# Side-chain swaps in a nanobody against a Gordonia beta-sandwich protein

An isoleucine in one of the target's strands lay at the heart of the site, with the nanobody's backbone running alongside it. The target was an LtfC/p132/Gp6 beta-sandwich domain-containing protein from Gordonia sp., possibly just one domain of it. Every structure and binding outcome here came from computation, not from experiment.

Target sequence: MAGHRPAHEALILSRGADFVHSWTIADLDPDLDPAVVARIEFARNPATTAAVITTWTASEITARTIAFRQESAVCDALPAGLRYRLMLTVPQTGDDLDICLAVGNVHRIQ

Starting nanobody: QVQLQESGGGLVQAGGSLTLSCAVSGLISSLSAVGWFRQAPGKEREFVAAINLDVGTKYYTDSVKGRFTISRDNAKNTVFLQMNSLKPEDTAVYYCAAIRKDSYLRPMRPEAYAYWGQGTQVTVSS

Backbone model:
Amino acid sequence: MAGHRPAHEALILSRGADFVHSWTIADLDPDLDPAVVARIEFARNPATTAAVITTWTASEITARTIAFRQESAVCDALPAGLRYRLMLTVPQTGDDLDICLAVGNVHRIQ
Amino acid sequence: QVQLQESGGGLVQAGGSLTLSCAVSGLISSLSAVGWFRQAPGKEREFVAAINLDVGTKYYTDSVKGRFTISRDNAKNTVFLQMNSLKPEDTAVYYCAAIRKDSYLRPMRPEAYAYWGQGTQVTVSS
Repeated sequence: MAGHRPAHEALILSRGADFVHSWTIADLDPDLDPAVVARIEFARNPATTAAVITTWTASEITARTIAFRQESAVCDALPAGLRYRLMLTVPQTGDDLDICLAVGNVHRIQ
Repeated sequence: QVQLQESGGGLVQAGGSLTLSCAVSGLISSLSAVGWFRQAPGKEREFVAAINLDVGTKYYTDSVKGRFTISRDNAKNTVFLQMNSLKPEDTAVYYCAAIRKDSYLRPMRPEAYAYWGQGTQVTVSS
């Protein structure tokens, strides 16, 4: 199995609105086992976790989907100029497997 | 060192609701997740739902998403499975189970679970 190519799509925030979104796992990587822990990492530089300024944890995970629900106050507090990464951690012997499933800009619509 | 006690099973008509409870006694801080499995006669035990005790992520098998809700009462060390819109296909023995923090956190895999309850029967009549 070759490395995963993350999906490229904007993460959309609207002032005053909750963030409610689900990714379908098969659309991202059809060969993946269901995620154990999934998160969205926000940073000005998407290259490393050292640049991560905040992280949202998935609210629900099924065999097919990864879902997030985040309160509007938390969404509104995010600074401008962010990128995000949708990250999956799969436990295994040795180091856990970290996979990037999606990346993009955070786009705020007023 | 950890014991799990299910309750709340029974007979219910299709379309009805039922709440299962899993009381966790012993060292709950040693656990990373609590989950529910079910086994119908002649079938393998299957994953239903789980909750990550640290971050609260909920996990569901596809056939119960939108109908079942897993939740936790932090004060009572109890995990609940609220089952709505029940179907005859939901008829099974339901087991509560738990994953140790020192195990791999694979909530949908029965092999990840070190502790198991005795099971409670749920029967959904048409």

Residues were numbered sequentially along each chain, without an antibody numbering scheme. The nanobody's CDR2 and the adjoining framework Tyr60 followed the target from Thr57 to Ile61. CDR3 reached two target loops, one around Asp33 and the other around Pro91. Each mutant was made from the template, meaning the best design up to that point, and ranked against it for predicted binding. All swaps were in the nanobody.

## 1. R106W

The CDR3 swap R106W ranked lower than the starting design and was dropped. Arg106 had formed a salt bridge with target Asp33, whereas the tryptophan lay against target Pro34, Val36 and Pro91. In this setting, the new nonpolar contact apparently did not repay the loss of the charge pair.

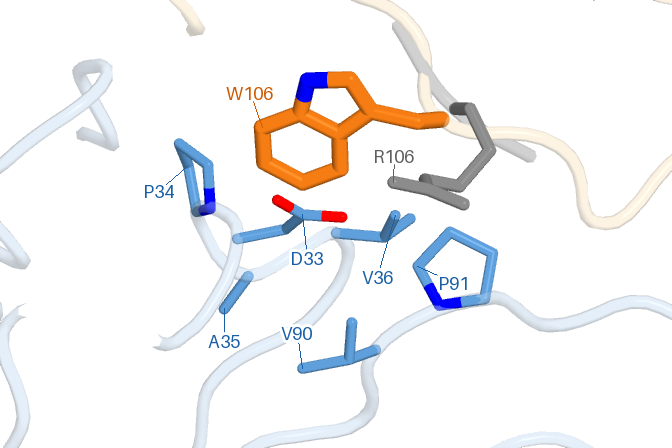
R106W near target Asp33, Pro34, Val36 and Pro91, with the old side chain gray, the new one orange and target residues blue. In every panel, a dashed line is a polar contact in that particular model; some don't hold up in repeat predictions, and the text doesn't count them.

## 2. T57W and Y104L

Combining T57W in CDR2 with Y104L in CDR3 gave a far lower rank, and no reliable complex emerged. The binder's Thr57 had hydrogen-bonded to the backbone of target Ala58 and rested against Ile61. Tyr104 had touched target Pro91, Gln92 and Thr93, with hydrogen bonds to the last. Both swaps removed a hydroxyl, and this mutant could not separate their effects.

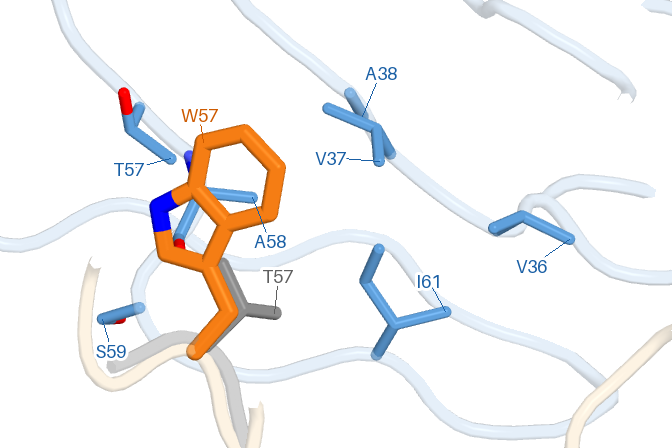
T57W laid onto the template's pose, near target Val36, Ala58 and Ile61.

## 3. R106W and M108F

With R106W and M108F together in CDR3, the mutant ranked higher and became the template. Trp106 now hydrogen-bonded to target Asp33 and lay against it, Pro91 and Gln92, while Tyr104 lost its packing against Gln92 and Thr93. Phe108 kept the methionine's partners, target Pro34 and Thr62.

Since R106W alone had ranked lower, M108F made the difference on this background. A rigid ring may have fitted the proline better than flexible methionine, or helped seat the tryptophan.

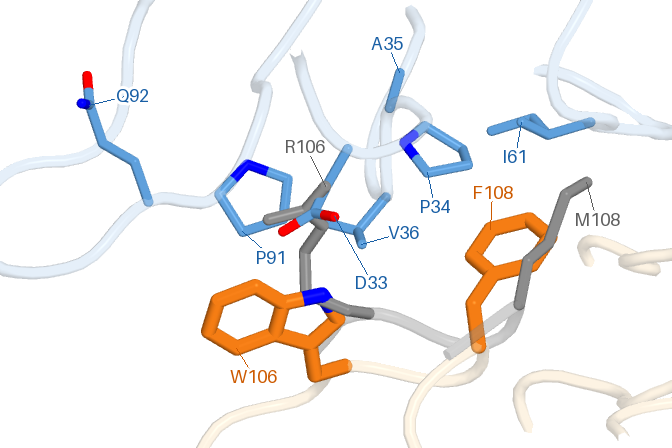
R106W and M108F near target Asp33, Pro34, Pro91 and Gln92.

## 4. V55S and Y104V

V55S in CDR2 plus Y104V left the rank about where it was, so the template stayed. Val55 had leaned on target Thr57, which serine only grazed. Tyr104, by now touching target Pro91 and Asp96 and hydrogen-bonding to the aspartate, gave way to a valine with no lasting contact. Neither original side chain seemed to contribute much.

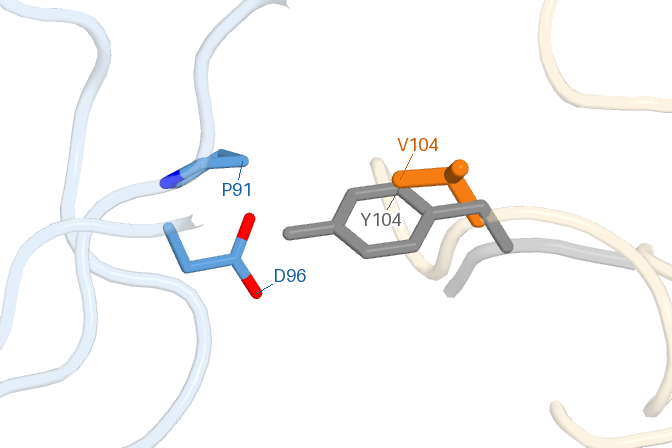
Y104V beside target Pro91 and Asp96.

## 5. K58F

The CDR2 mutant K58F ranked level with the template and was not kept. Like lysine, phenylalanine made backbone-to-backbone hydrogen bonds with target Ser59 and Ile61, as paired beta strands do. Such bonds require no particular side chain, which probably explained the tolerance. Elsewhere, framework Lys65 exchanged a hydrogen bond to target Thr65 for a salt bridge with Glu60, and Phe108 left target Thr62.

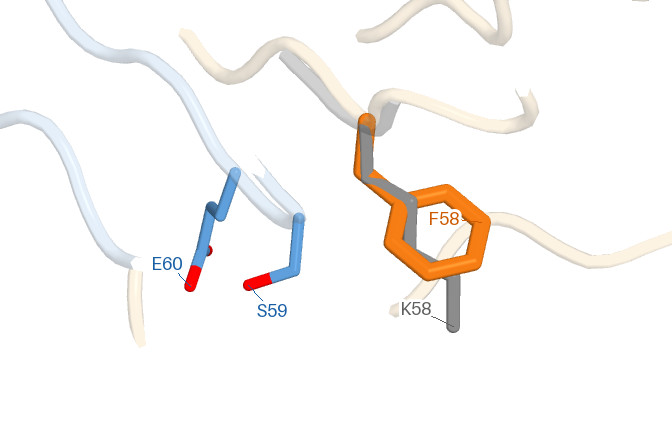
K58F beside target Ser59 and Glu60.

## 6. K58D

K58D ranked far lower, with no dependable placement on the target. The backbone pairing with target Ser59 and Ile61 evidently did not make every side chain acceptable. Aspartate is a poor strand former, and it would also put a negative charge near target Glu60. Either could have upset the pairing.

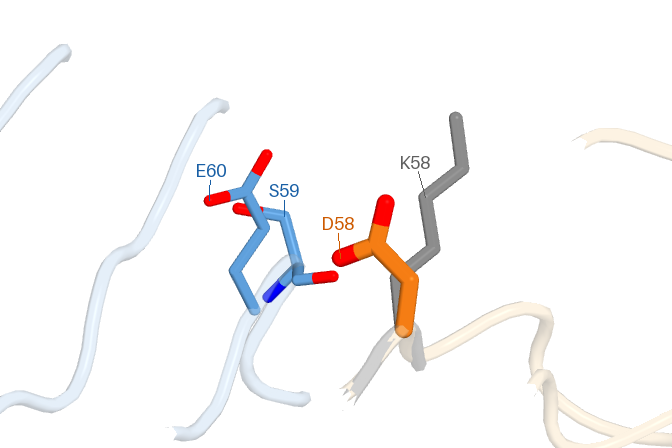
K58D laid onto the template's pose, beside target Ser59 and Glu60.

## 7. Y104V and W106R

The rank hardly moved for Y104V with W106R, and the template was retained. Valine again gave up the tyrosine's contacts with target Pro91 and Asp96. The restored Arg106 touched Pro91 and hydrogen-bonded to the Gln92 backbone, without recovering its salt bridge to Asp33. With Phe108 present, tryptophan at 106 appeared dispensable.

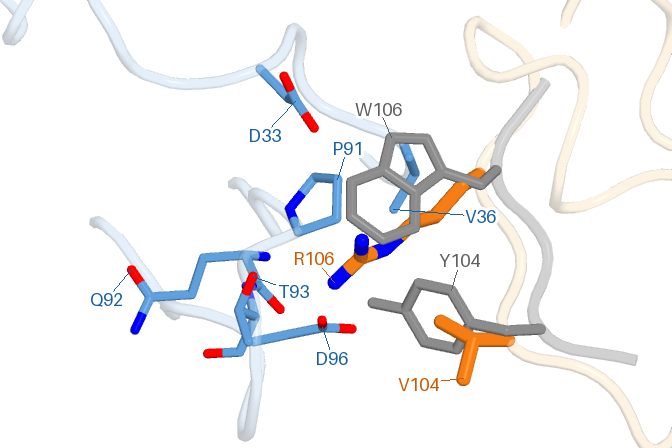
W106R and Y104V near target Asp33, Pro91, Gln92 and Asp96.

## 8. Y104R

Y104R ranked higher and took over as the template. Where tyrosine had touched target Pro91 and hydrogen-bonded to Asp96, arginine formed a salt bridge with Asp96 and hydrogen bonds to the backbone of Gln92 and Gly94. Its charged, donor-rich tip probably suited this acidic loop and its backbone carbonyls, offering something neither tyrosine nor valine could.

Elsewhere, the binder's Thr57 came to rest on target Ala58, Lys65 paired with target Glu60, and Phe108 lost touch with target Thr62.

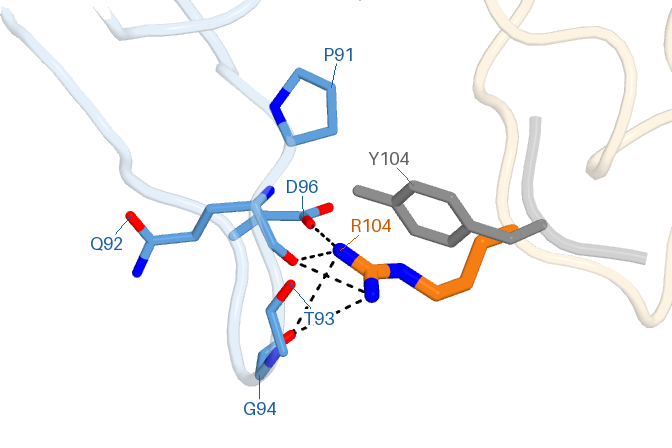
Y104R beside target Gln92, Gly94 and Asp96.

## 9. K58L and W106R

No clear change in rank followed K58L and W106R, and the pair was set aside. Leu58 preserved the backbone bonds to target Ser59 and Ile61. Arg106 kept only the tryptophan's contact with target Pro91, giving up Asp33 and Gln92, and the binder's Thr57 no longer packed against Ala58. Once more, the extra contacts of Trp106 seemed to count for little.

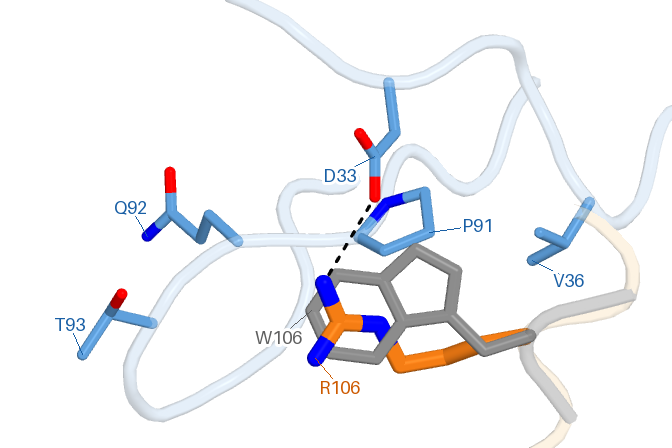
W106R near target Asp33, Pro91 and Gln92.

## 10. Y59I

The rank fell far lower with Y59I in CDR2, and the complex could not be modelled with confidence. Tyr59 had lain against target Val36 and Ile61 while hydrogen-bonding to the Val36 backbone. Isoleucine is hydrophobic but shorter, with neither ring nor hydroxyl. It probably could not tie these two stretches of the target to the binder as tyrosine had.

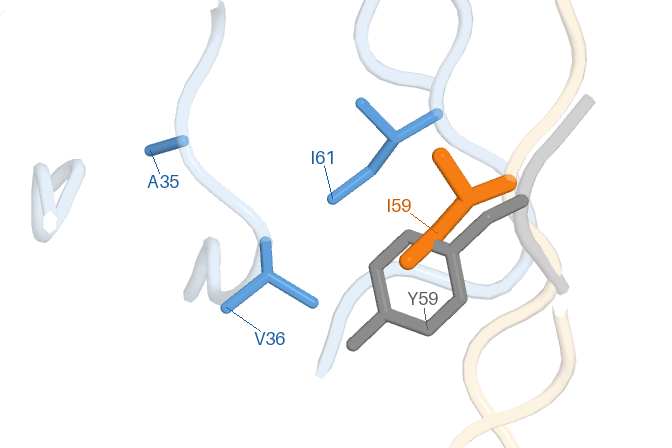
Y59I near target Ala35, Val36 and Ile61.

## 11. K58L

On its own, K58L ranked alongside the template and was not adopted. The backbone bonds to target Ser59 and Ile61 persisted, so the lysine's positive charge appeared unnecessary. Phe108 regained target Thr62 and the binder's Thr57 lost its packing against Ala58, with no evident net effect.

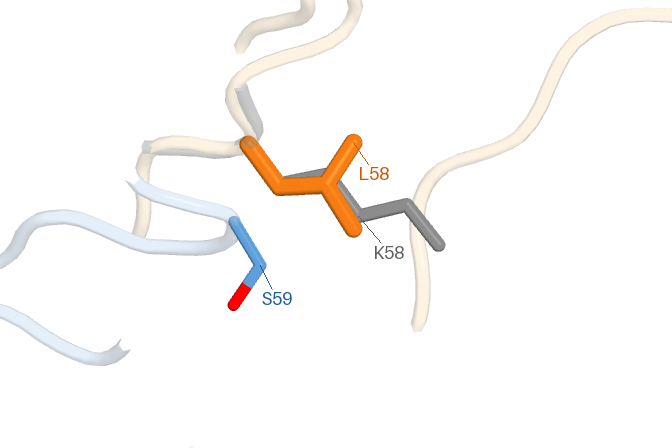
K58L beside target Ser59.

## 12. E111D

E111D in CDR3 ranked much the same, leaving the template in place. Neither acid held a steady contact with the target, so shortening the side chain had little to disturb directly. Phe108 picked up target Thr62, while the binder's Thr57 lost its packing against Ala58 and Lys65 its salt bridge to Glu60. These outlying contacts seemed to come and go at little cost.

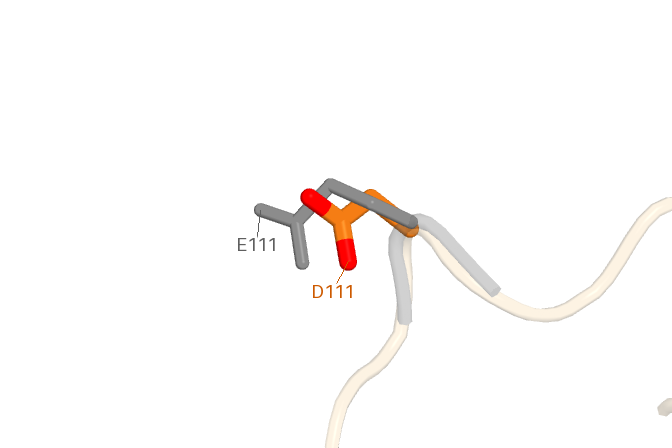
E111D, with no target residue close enough to be drawn.

## 13. K58L and L105Y

Pairing K58L with the CDR3 swap L105Y produced a higher rank, and both were carried forward. Leu58 kept the usual backbone bonds. Leu105 had only brushed target Val36, but Tyr105 settled against both Val36 and Val37.

K58L alone had been neutral on the same template, which pointed to L105Y. The longer, flatter side chain probably covered the valines more fully. The gain came despite the loss of Trp106's hydrogen bond to target Asp33, Lys65's contact with Thr62, and binder Thr57's packing against Ala58.

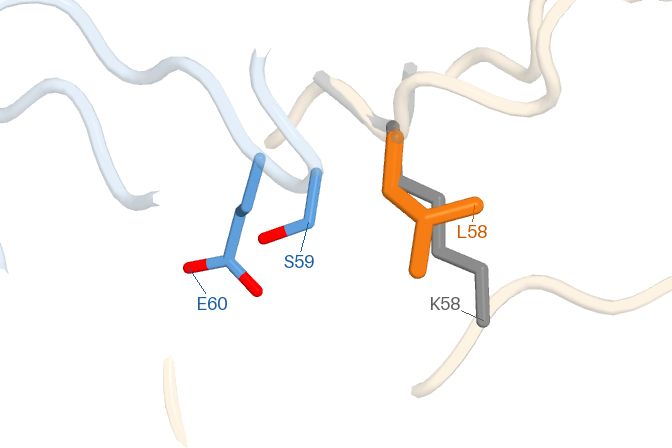
K58L beside target Ser59 and Glu60.

## 14. G56R

G56R in CDR2 ranked neither higher nor lower to any clear degree, and the template stood. Glycine had scarcely reached target Ser59, and arginine did no more. The long side chain probably found room away from the interface, where its charge had no target partner.

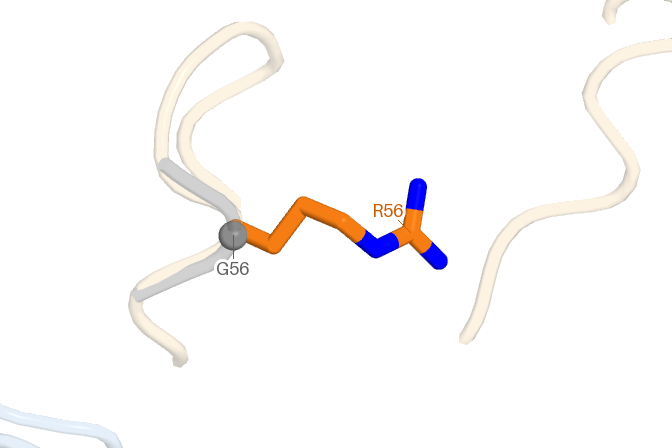
G56R, with no target residue near enough to be shown.

## 15. L58V and R109Y

A lower rank came from L58V with the CDR3 swap R109Y, and both were discarded. Val58 maintained the backbone pairing and added a contact with target Glu60. Tyr109 touched and hydrogen-bonded to target Asp33, replacing the arginine's salt bridge. Trp106 also stopped packing against Asp33 and Gln92, and Phe108 came off target Val36. As valine generally suits strands, the lost charge pair was the likelier cause, though neither swap was tested alone.

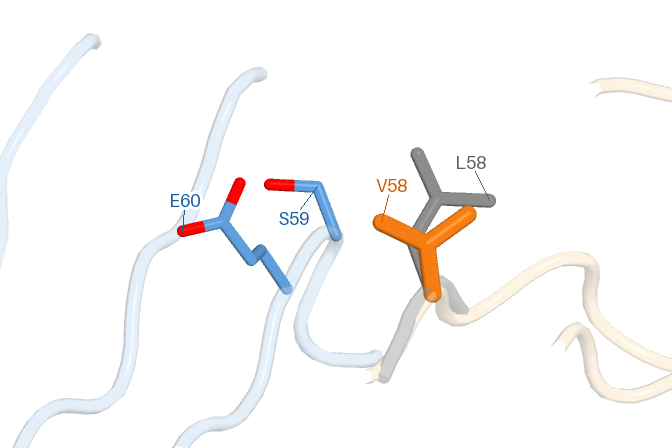
L58V beside target Ser59 and Glu60.

## 16. T57W

As a single swap, T57W ranked far lower and yielded no trustworthy binding arrangement. The binder's small threonine had fitted against target Ile61 while hydrogen-bonding to the Ala58 backbone. A bulky indole probably could not reproduce that geometry and crowded the paired strands. This swap could therefore have accounted for mutant 2 without any help from Y104L.

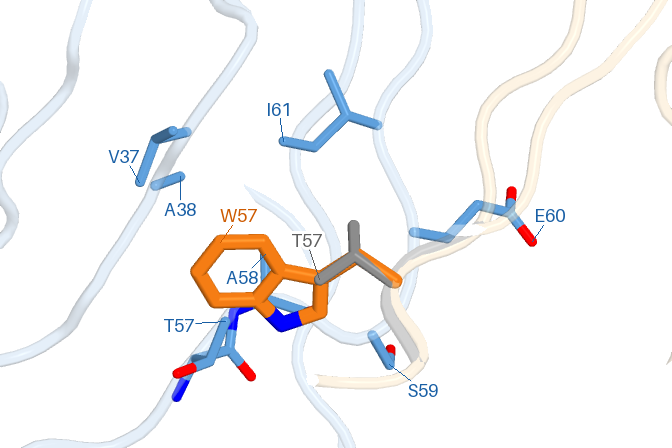
T57W laid onto the template's pose, near target Ala58, Ser59 and Ile61.

## 17. T57M and Y59H

The double mutant T57M and Y59H ranked far lower, its position on the target uncertain. Methionine lacked the hydroxyl suited to bonding with the target's Ala58 backbone. Histidine retained a ring, but a smaller, more polar one than the tyrosine that had spanned target Val36 and Ile61. Either swap might have been enough.

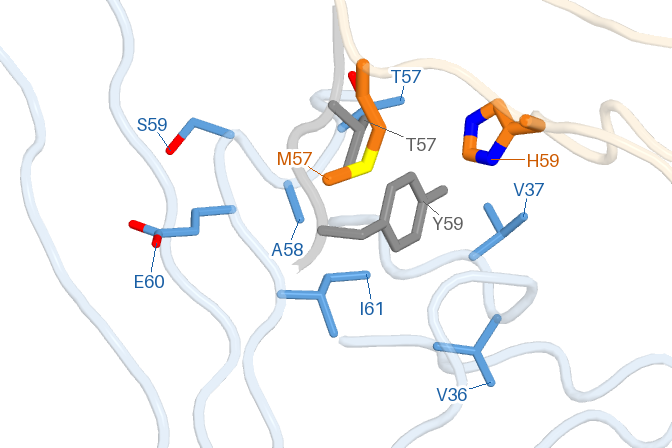
T57M and Y59H near target Val36, Ala58 and Ile61.

## 18. T57L and Y59W

T57L with Y59W ranked far lower as well, and no convincing complex formed in the model. Leucine had no side-chain donor for target Ala58. Tryptophan was aromatic, but wider than tyrosine and with its donor placed differently for reaching the target's Val36 backbone. Hydrophobic bulk apparently did not substitute for the original fit, although the blame could not be divided.

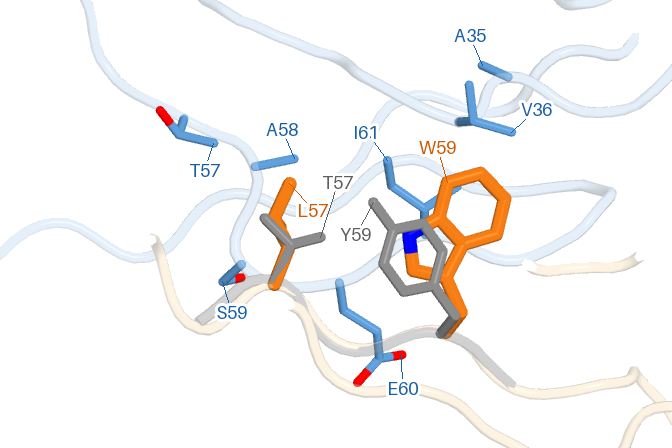
T57L and Y59W laid onto the template's pose, near target Val36, Ala58 and Ile61.

## 19. T57R and F108W

Introducing T57R and F108W sent the rank far lower and left the binding mode unresolved. Arginine can donate hydrogen bonds, but was probably too long for the threonine's place by target Ala58 and Ile61. Phe108 had rested on target Pro34 and Val36. Whether tryptophan could do the same remained open, since every mutant altered at 57 had fared this badly.

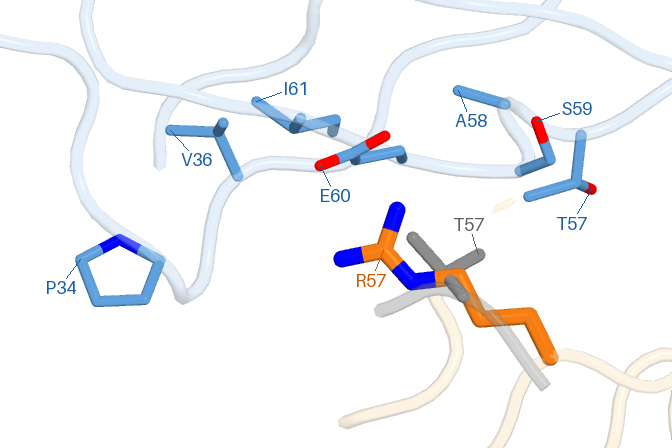
T57R near target Ala58, Ser59 and Ile61.

## What the predictions favored

The best design overall was mutant 13, carrying K58L, Y104R, L105Y, R106W and M108F. It ranked far higher than the start in predicted binding, with a confidently modelled interface that also included salt bridges from framework Asp62 and Lys65 to target Arg64 and Glu60, respectively.

Final nanobody: QVQLQESGGGLVQAGGSLTLSCAVSGLISSLSAVGWFRQAPGKEREFVAAINLDVGTLYYTDSVKGRFTISRDNAKNTVFLQMNSLKPEDTAVYYCAAIRKDSRYWPFRPEAYAYWGQGTQVTVSS

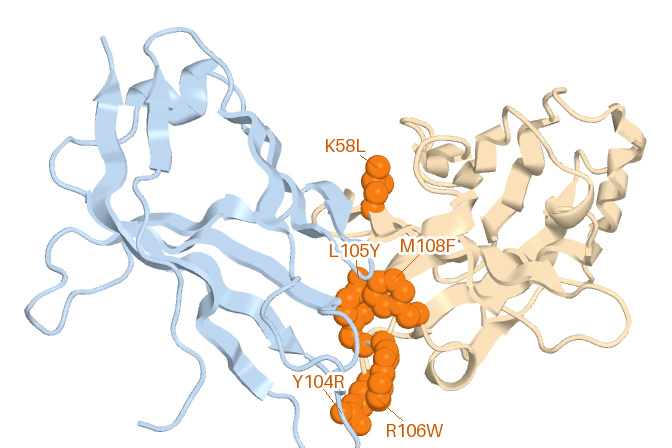
The whole final complex, with the target pale blue, the binder pale orange and side chains that differ from the start as orange spheres.

The predictions favored a binder whose residues 58 and 60 paired backbone to backbone with the target's Ser59 to Ile61 strand. Small, hydroxyl-bearing Thr57 and aromatic Tyr59 appeared to anchor this pairing, each touching target Ile61 and hydrogen-bonding to the target's backbone. Position 58 accepted lysine, leucine or phenylalanine.

In CDR3, they favored aromatic rings at 105 and 108 against target Pro34, Val36 and Val37, and arginine at 104 for target Asp96 and its neighbouring backbone. Arginine at 109 for target Asp33 was also preferred, on weaker evidence. With Phe108 present, either arginine or tryptophan served at 106, and the swaps tried at 55, 56 and 111 made little difference.

The changes to avoid, on these predictions, were larger side chains at 57, replacement of Tyr59, aspartate at 58 and, more tentatively, loss of the positive charge at 109.